Notes on an antibody against a mitochondrial Rho GTPase: what each mutation did at the interface

The most distinctive residue of this site was an arginine in a short exposed loop, with a glycine and a second arginine just before it. The target was mitochondrial Rho GTPase 1-A-like, from Percomorphaceae, perhaps only one domain of it. The binder was an antibody Fv with a heavy and a light chain. All structures and all binding outcomes here were computed, not measured.

Target sequence: PQLTCVSFLLQLKLSCIKALTRIFKITDLDNDGILNDNELNFFQRTCFNTPLAPQALEDVKNVVRRNMADGVKDNGLTLKGFLFLHTLFIQRGRHETTWTVLRRFGYDDDLELTQEYLFPM

Starting design: VH: EVQLVESGGGLVQPGGSLRLSCAASGFTSGYYYMHWVRQAPGKGLEWVARINGAFGITRYADSVKGRFTISADTSKNTAYLQMNSLRAEDTAVYYCSRDYSQELGILGVWGQGTLVTVSS VL: DIQMTQSPSSLSASVGDRVTITCRASQDNVLLVAWYQQKPGKAPKLLIYSSTILKSGVPSRFSGSRSGTDFTLTISSLQPEDFATYYCQQDLDDHLTFGQGTKVEIK

Predicted structure:
Amino acid sequence: PQLTCVSFLLQLKLSCIKALTRIFKITDLDNDGILNDNELNFFQRTCFNTPLAPQALEDVKNVVRRNMADGVKDNGLTLKGFLFLHTLFIQRGRHETTWTVLRRFGYDDDLELTQEYLFPM
Amino acid sequence: EVQLVESGGGLVQPGGSLRLSCAASGFTSGYYYMHWVRQAPGKGLEWVARINGAFGITRYADSVKGRFTISADTSKNTAYLQMNSLRAEDTAVYYCSRDYSQELGILGVWGQGTLVTVSS
Amino acid sequence: DIQMTQSPSSLSASVGDRVTITCRASQDNVLLVAWYQQKPGKAPKLLIYSSTILKSGVPSRFSGSRSGTDFTLTISSLQPEDFATYYCQQDLDDHLTFGQGTKVEIK
């Protein structure tokens, strides 16, 4: 049983990592590799219809900063930080948070971009 | 100011039902997680249930699964705990708590609690 | 299910004492532990999150640490307002689990 989950887990992680990496790059409006507070709150409004309160945003960054090397830079989230945060959500049973983000950016249940998203009328 | 206020506690006979409410104020609306945590007299904290208020995704402690139902009305910024088939061991102060950083499950905001007594 | 075994269940201490409370997780993948303070008749208050991060507004005499599966809350110099019950908490997987609590009493 030791290696069965590793193959399945790696396959699922690669597809999810690829999708979340695309989402990170879309959210990084100034293309500096860092999601600043404005980009993070725009992202939050886009996905969840509300920004985070300033203290909540700082606590999120503190958790990332403490637990992922290079997860926060210049007081913003890096790609590593962004991916780590979604890893935490899944580990804590909050899969709907990550799937809300994925669906908002056009992914279906198989992590494929929907026809409507790719080819809007 | 961020506040949570529980209501609906009281005295009820075994086998009875109660509905608790947790009204939130001072939060921006939208995506959130709400928890119920209970504490029997003289005992420690016991997590009861959680809900994602935006999607209605729920989780329950094994001790209450099948008897309790957590729900939310996002338009009223209120969560509920429907407690059915109550037992003496359900006697406790019931707290609601909200994750103030909606994604991390940090129970940073708590209500004052409401007492439920299940006794013949 | 993940168990959080908290010790001691109670302790007596004097103002100025250094107090240490420990929680042990039953699994080694538990990373994020919160610590709460509760006074009689009041709701719990968050002190520490992510095992080591002090909540804003909490006095610096409180600190948290982790060594493997052992999580520790330390009060470096106990004050009169610190006599209370303390709980650890984890939320790995679908469930939240609290430790049994540690009552800190005046000696």

Residues are numbered sequentially along each chain. The loop arginine was target Arg94, following Arg92 and Gly93. Around it lay helices offering greasy patches (Phe48, Val63, Phe89) and polar or charged groups (Asp59, Arg66, Glu96). Each variant below was compared with the current lead, at first the starting design.

The first variant put aspartate in place of light Tyr49, a framework residue beside CDR-L2. The tyrosine hydrogen-bonded to target Asp59 and Asn62 and packed against Asp59 and Val63. Introduce this aspartate and what you get is a predicted decline in binding. The model gave no reliable placement, so new contacts could not be read. Aspartate has no ring to lay on Val63, and its negative charge probably suited Asp59 poorly. The starting design stayed in the lead.

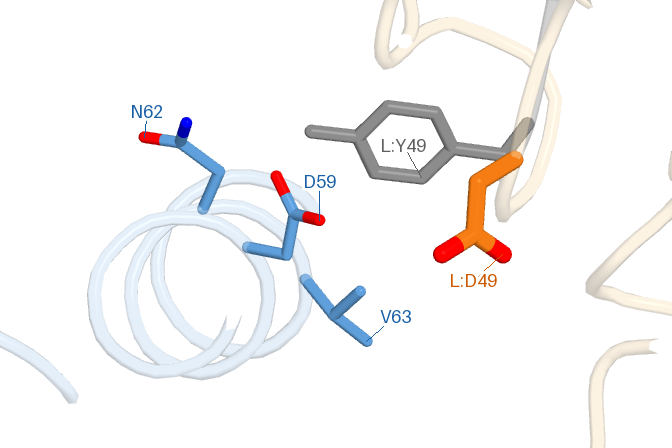
Light Tyr49 (gray) and the aspartate that replaced it (orange), with target Asp59, Asn62 and Val63 in blue. These views use one predicted model apiece and draw its polar contacts as dashes; some don't hold up in repeat predictions, and the text doesn't count them.

Next came tryptophan in place of light Asp93 in CDR-L3, where the aspartate's backbone shared a hydrogen bond with the backbone of target Gln91. Given this tryptophan, the binder was predicted to bind the target no differently. The backbone bond survived, and the new ring packed on Leu10. Elsewhere, heavy Asn52 and Phe55 gained contacts with Glu96 while heavy Tyr33 lost a hydrogen bond to Thr97. The added ring contact was probably too peripheral to matter much. The lead did not change.

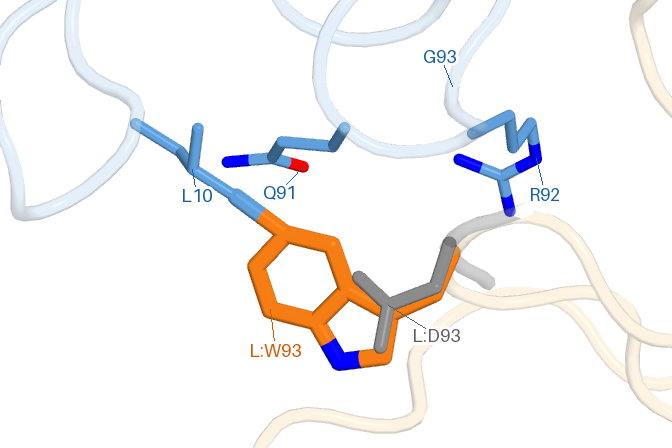
Tryptophan in place of light Asp93, with target Leu10, Gln91, Arg92 and Gly93.

The third variant put glutamate in place of light Asp91, also in CDR-L3, where the aspartate made salt bridges with target Arg92 and Arg94. The predicted effect of this mutation on binding was positive. Both salt bridges remained, and the glutamate also packed on Arg92. Nearby, light Asp94 gained a backbone-to-backbone hydrogen bond with Arg92 and packed on Gly93, though heavy Tyr33 lost its bond to Thr97. The likely reason is reach: glutamate carries the same charge on a longer side chain. This variant became the current lead.

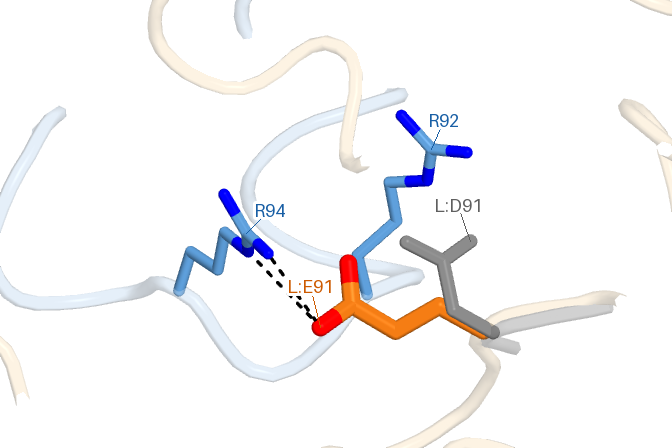
Glutamate in place of light Asp91, with target Arg92 and Arg94.

Two CDR-L2 mutations were then made together: aspartate in place of light Thr52 and leucine in place of light Ile53. Thr52 hydrogen-bonded to target Arg66 through both side chain and backbone; Ile53 packed on Asn62, Val63 and Arg66. Carrying both, the binder was predicted to be stronger than the current lead. Asp52 formed a salt bridge with Arg66, and Leu53 kept all three of its predecessor's contacts. Heavy Tyr33 regained its bond to Thr97, and heavy Glu103 reached Gln44 and Leu52 but left Thr97. The new charge pairing is a plausible cause, but the two mutations were not separated. Both were carried forward.

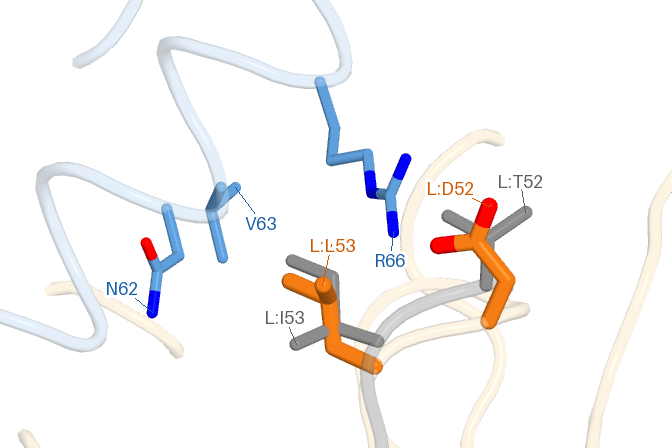
Aspartate in place of light Thr52 and leucine in place of light Ile53, with target Asn62, Val63 and Arg66.

Attention moved to CDR-H3, with glycine in place of heavy Glu103. The glutamate hydrogen-bonded to target Gln44, packed on Leu52, Val60 and Phe89, and used its backbone to bond to Arg92. The predicted affinity of this variant trailed that of the current lead. Glycine kept only a backbone hydrogen bond, now to Arg94. Heavy Gln102 and Leu104 picked up some greasy contacts, but heavy Arg50 lost its bond to the backbone of Arg92. Glycine has no side chain to replace the lost packing, which probably explains the decline. The glutamate stayed.

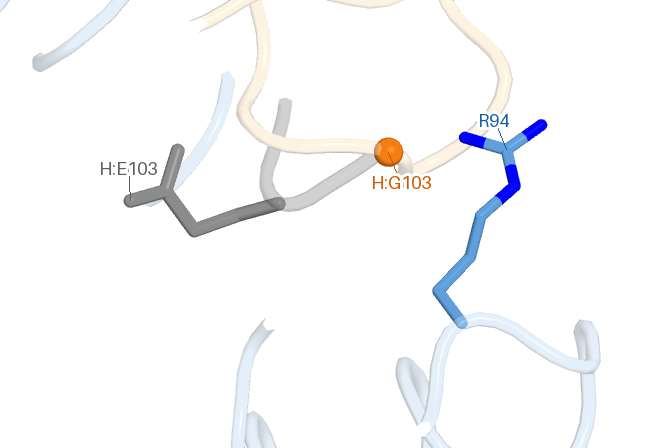
Glycine in place of heavy Glu103, the old binder laid onto the new pose, with target Arg94.

In CDR-H1, methionine took the place of heavy Tyr31, which packed on target Phe48 and Thr97 and hydrogen-bonded to Thr97, including its backbone. Methionine in place of Tyr31: predicted binding deteriorated greatly versus the current lead. The methionine still packed on Phe48 but made no contact with Thr97, and heavy Glu103 lost its packing on Leu52 and Val60. Methionine is greasy enough for Phe48 but lacks tyrosine's ring and hydroxyl, a likely source of the loss. The tyrosine was kept.

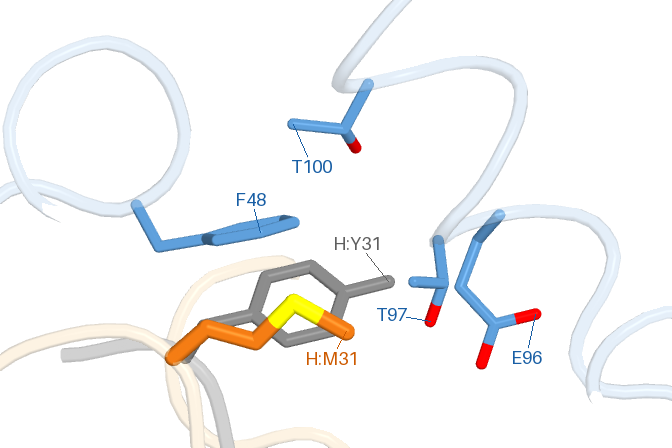
Methionine in place of heavy Tyr31, with target Phe48, Glu96, Thr97 and Thr100.

The same tyrosine, with the same contacts, was then replaced by asparagine. Introduce asparagine here and what you get is a large predicted decline in binding. No dependable pose emerged, so its contacts are unknown. Asparagine can hydrogen-bond but has no ring to set against Phe48; beside the methionine result, this suggests that neither polarity nor grease alone was enough. Tyr31 remained in the lead.

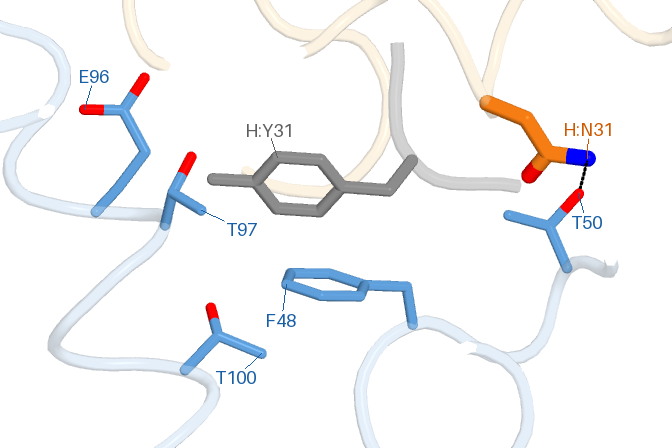
Asparagine in place of heavy Tyr31, with target Phe48, Thr50, Glu96, Thr97 and Thr100.

Another paired variant placed phenylalanine in place of light Leu32, in CDR-L1, and alanine in place of light Leu53. Leu32 packed on target Leu88; Leu53 packed on Asn62, Val63 and Arg66. Given this pair, the binder was predicted to bind the target far worse. Phe32 actually touched more, packing on Asn67, Phe84 and Leu88, whereas Ala53 kept only Arg66. Heavy Arg50 also lost its bond to the backbone of Gly93. Alanine's small size may have cost contact with Val63, but the pair leaves the blame unassigned. Neither mutation was kept.

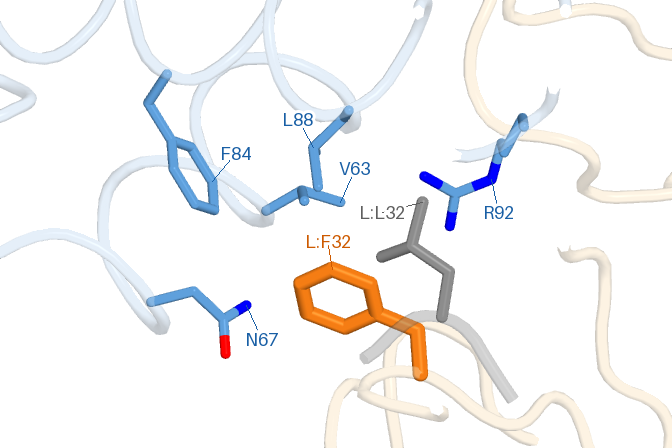
Phenylalanine in place of light Leu32, with target Val63, Asn67, Phe84, Leu88 and Arg92.

Back in CDR-H3, asparagine was put in place of heavy Asp99, which made a salt bridge with target Arg94. The predicted effect on binding was strongly negative. The model again gave no trustworthy pose. Asparagine is close to aspartate in size but uncharged, so losing the salt bridge is the likely reason. The aspartate stayed.

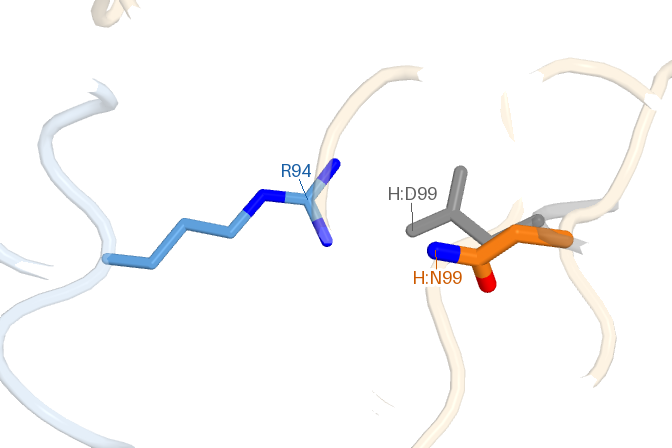
Asparagine in place of heavy Asp99, laid onto the earlier design's pose, with target Arg94.

The next variant had tyrosine in place of heavy Asn52 in CDR-H2, where the asparagine made only a glancing contact with target Glu96. Carrying this tyrosine, the binder was predicted to be stronger than the current lead. Tyr52 packed on Glu96 and hydrogen-bonded to Thr100. Around it, heavy Tyr31 exchanged its Thr97 contacts for a hydrogen bond to Arg104, Tyr33 bonded to the backbone of Glu96, and Phe55 packed on Trp99. A large side chain with a hydroxyl probably filled a spot the asparagine had left underused. This variant became the current lead.

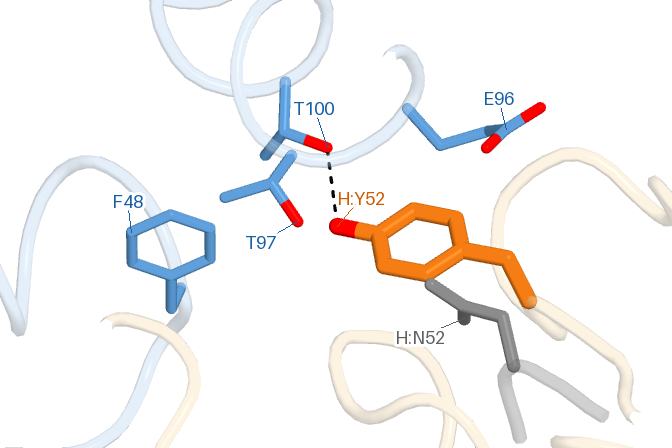
Tyrosine in place of heavy Asn52, with target Phe48, Glu96, Thr97 and Thr100.

Tyrosine was also tried in place of heavy Phe55, a CDR-H2 neighbor that packed on target Glu96, Trp99 and Thr100. The predicted affinity equaled that of the current lead. The new tyrosine packed on Glu96 and Arg103 and hydrogen-bonded to Thr100 and Arg103, but no longer packed on Trp99. Heavy Tyr33 and Gly105 each lost a hydrogen bond. Gains and losses may simply have offset each other. Phe55 was retained.

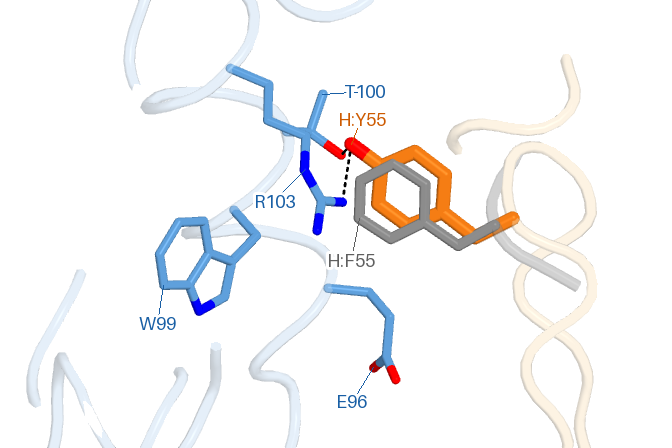
Tyrosine in place of heavy Phe55, with target Glu96, Trp99, Thr100 and Arg103.

Two CDR-H3 mutations followed together: glutamate in place of heavy Asp99 and valine in place of heavy Gly105. Asp99 held its salt bridge with target Arg94, and the backbone of Gly105 hydrogen-bonded to Arg92 and Arg94. Glutamate at 99 with valine at 105: predicted binding deteriorated greatly versus the current lead. Glu99 kept the salt bridge, while Val105 packed on Arg94 but lost both backbone bonds. Heavy Leu104 lost its backbone bond to Arg92 as well. The bulkier valine may have disturbed this stretch of loop, though the glutamate's share is unknown. Both were dropped.

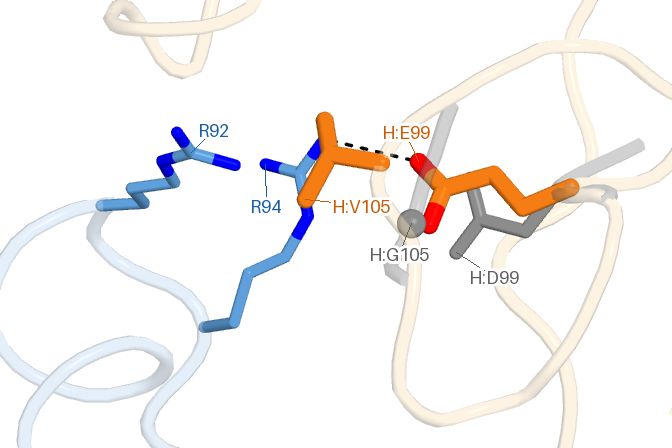
Glutamate in place of heavy Asp99 and valine in place of heavy Gly105, with target Arg92 and Arg94.

In CDR-H1, arginine replaced heavy Tyr31 and valine replaced heavy Tyr33. Tyr31 now packed on target Phe48, Asn49 and Thr100 and hydrogen-bonded to Arg104; Tyr33 packed on Arg94 and Glu96 and hydrogen-bonded to Glu96, including its backbone. Introduce this pair and what you get is a large predicted decline in binding. The binder shifted on the target. Arg31 kept Phe48 and formed a backbone-to-backbone bond with Pro51, but Val33 only grazed Arg94. A new salt bridge from heavy Arg59 to Glu96 did not make up for this. Valine cannot hydrogen-bond through its side chain, which probably contributed, though the two effects cannot be divided. Both tyrosines stayed.

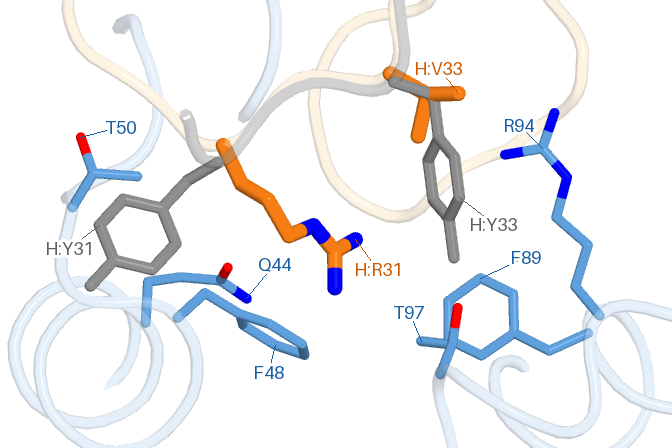
Arginine in place of heavy Tyr31 and valine in place of heavy Tyr33, the old binder laid onto the new pose, with target Gln44, Phe48, Thr50, Phe89, Arg94 and Thr97.

Phenylalanine was then put in place of heavy Leu107, toward the end of CDR-H3, where the leucine had no steady contact with the target. Given this phenylalanine, the binder was predicted to bind the target no differently. The new ring found no steady contact either. Small changes appeared elsewhere, including a lost backbone bond from heavy Gly105 to Arg92. A side chain away from the interface would be expected to have little influence. The leucine was kept.

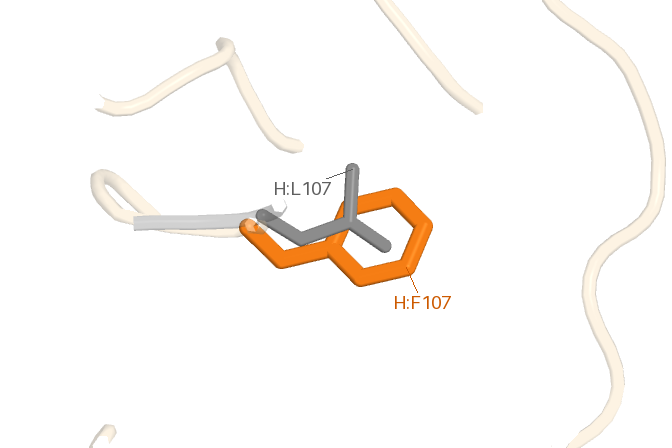
Phenylalanine in place of heavy Leu107, with no target residue close enough to be drawn.

The best design overall was therefore the variant with heavy Tyr52 and light Asp52, Leu53 and Glu91, predicted to bind far better than the starting design.

Final design: VH: EVQLVESGGGLVQPGGSLRLSCAASGFTSGYYYMHWVRQAPGKGLEWVARIYGAFGITRYADSVKGRFTISADTSKNTAYLQMNSLRAEDTAVYYCSRDYSQELGILGVWGQGTLVTVSS VL: DIQMTQSPSSLSASVGDRVTITCRASQDNVLLVAWYQQKPGKAPKLLIYSSDLLKSGVPSRFSGSRSGTDFTLTISSLQPEDFATYYCQQELDDHLTFGQGTKVEIK

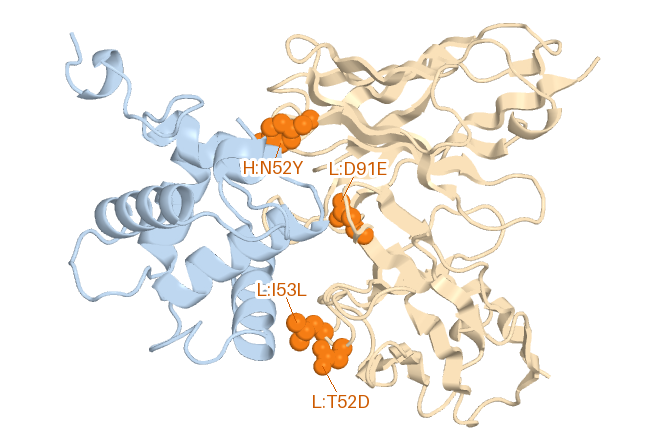
The whole final complex, target pale blue and binder pale orange, with the side chains that differ from the start as orange spheres.

What does this target want from a binder? The predictions favor acids facing its arginines: glutamate at light 91 for Arg92 and Arg94, aspartate at heavy 99 for Arg94, and, less certainly, aspartate at light 52 for Arg66. They favor tyrosine at heavy 31, where methionine and asparagine each failed alone, and at heavy 52, near Glu96 and Thr100. Tyrosine at light 49 was favored over aspartate, and glutamate at heavy 103 over glycine. Leucine at light 53, tyrosine at heavy 33 and glycine at heavy 105 look worth keeping, but they were tested only alongside other mutations. Heavy 55 accepted either phenylalanine or tyrosine, and light 93 and heavy 107 tolerated a larger ring without benefit. The changes to avoid are those that remove a charge facing Arg94, strip the ring from heavy 31, or trim away side chains that pack against the helices.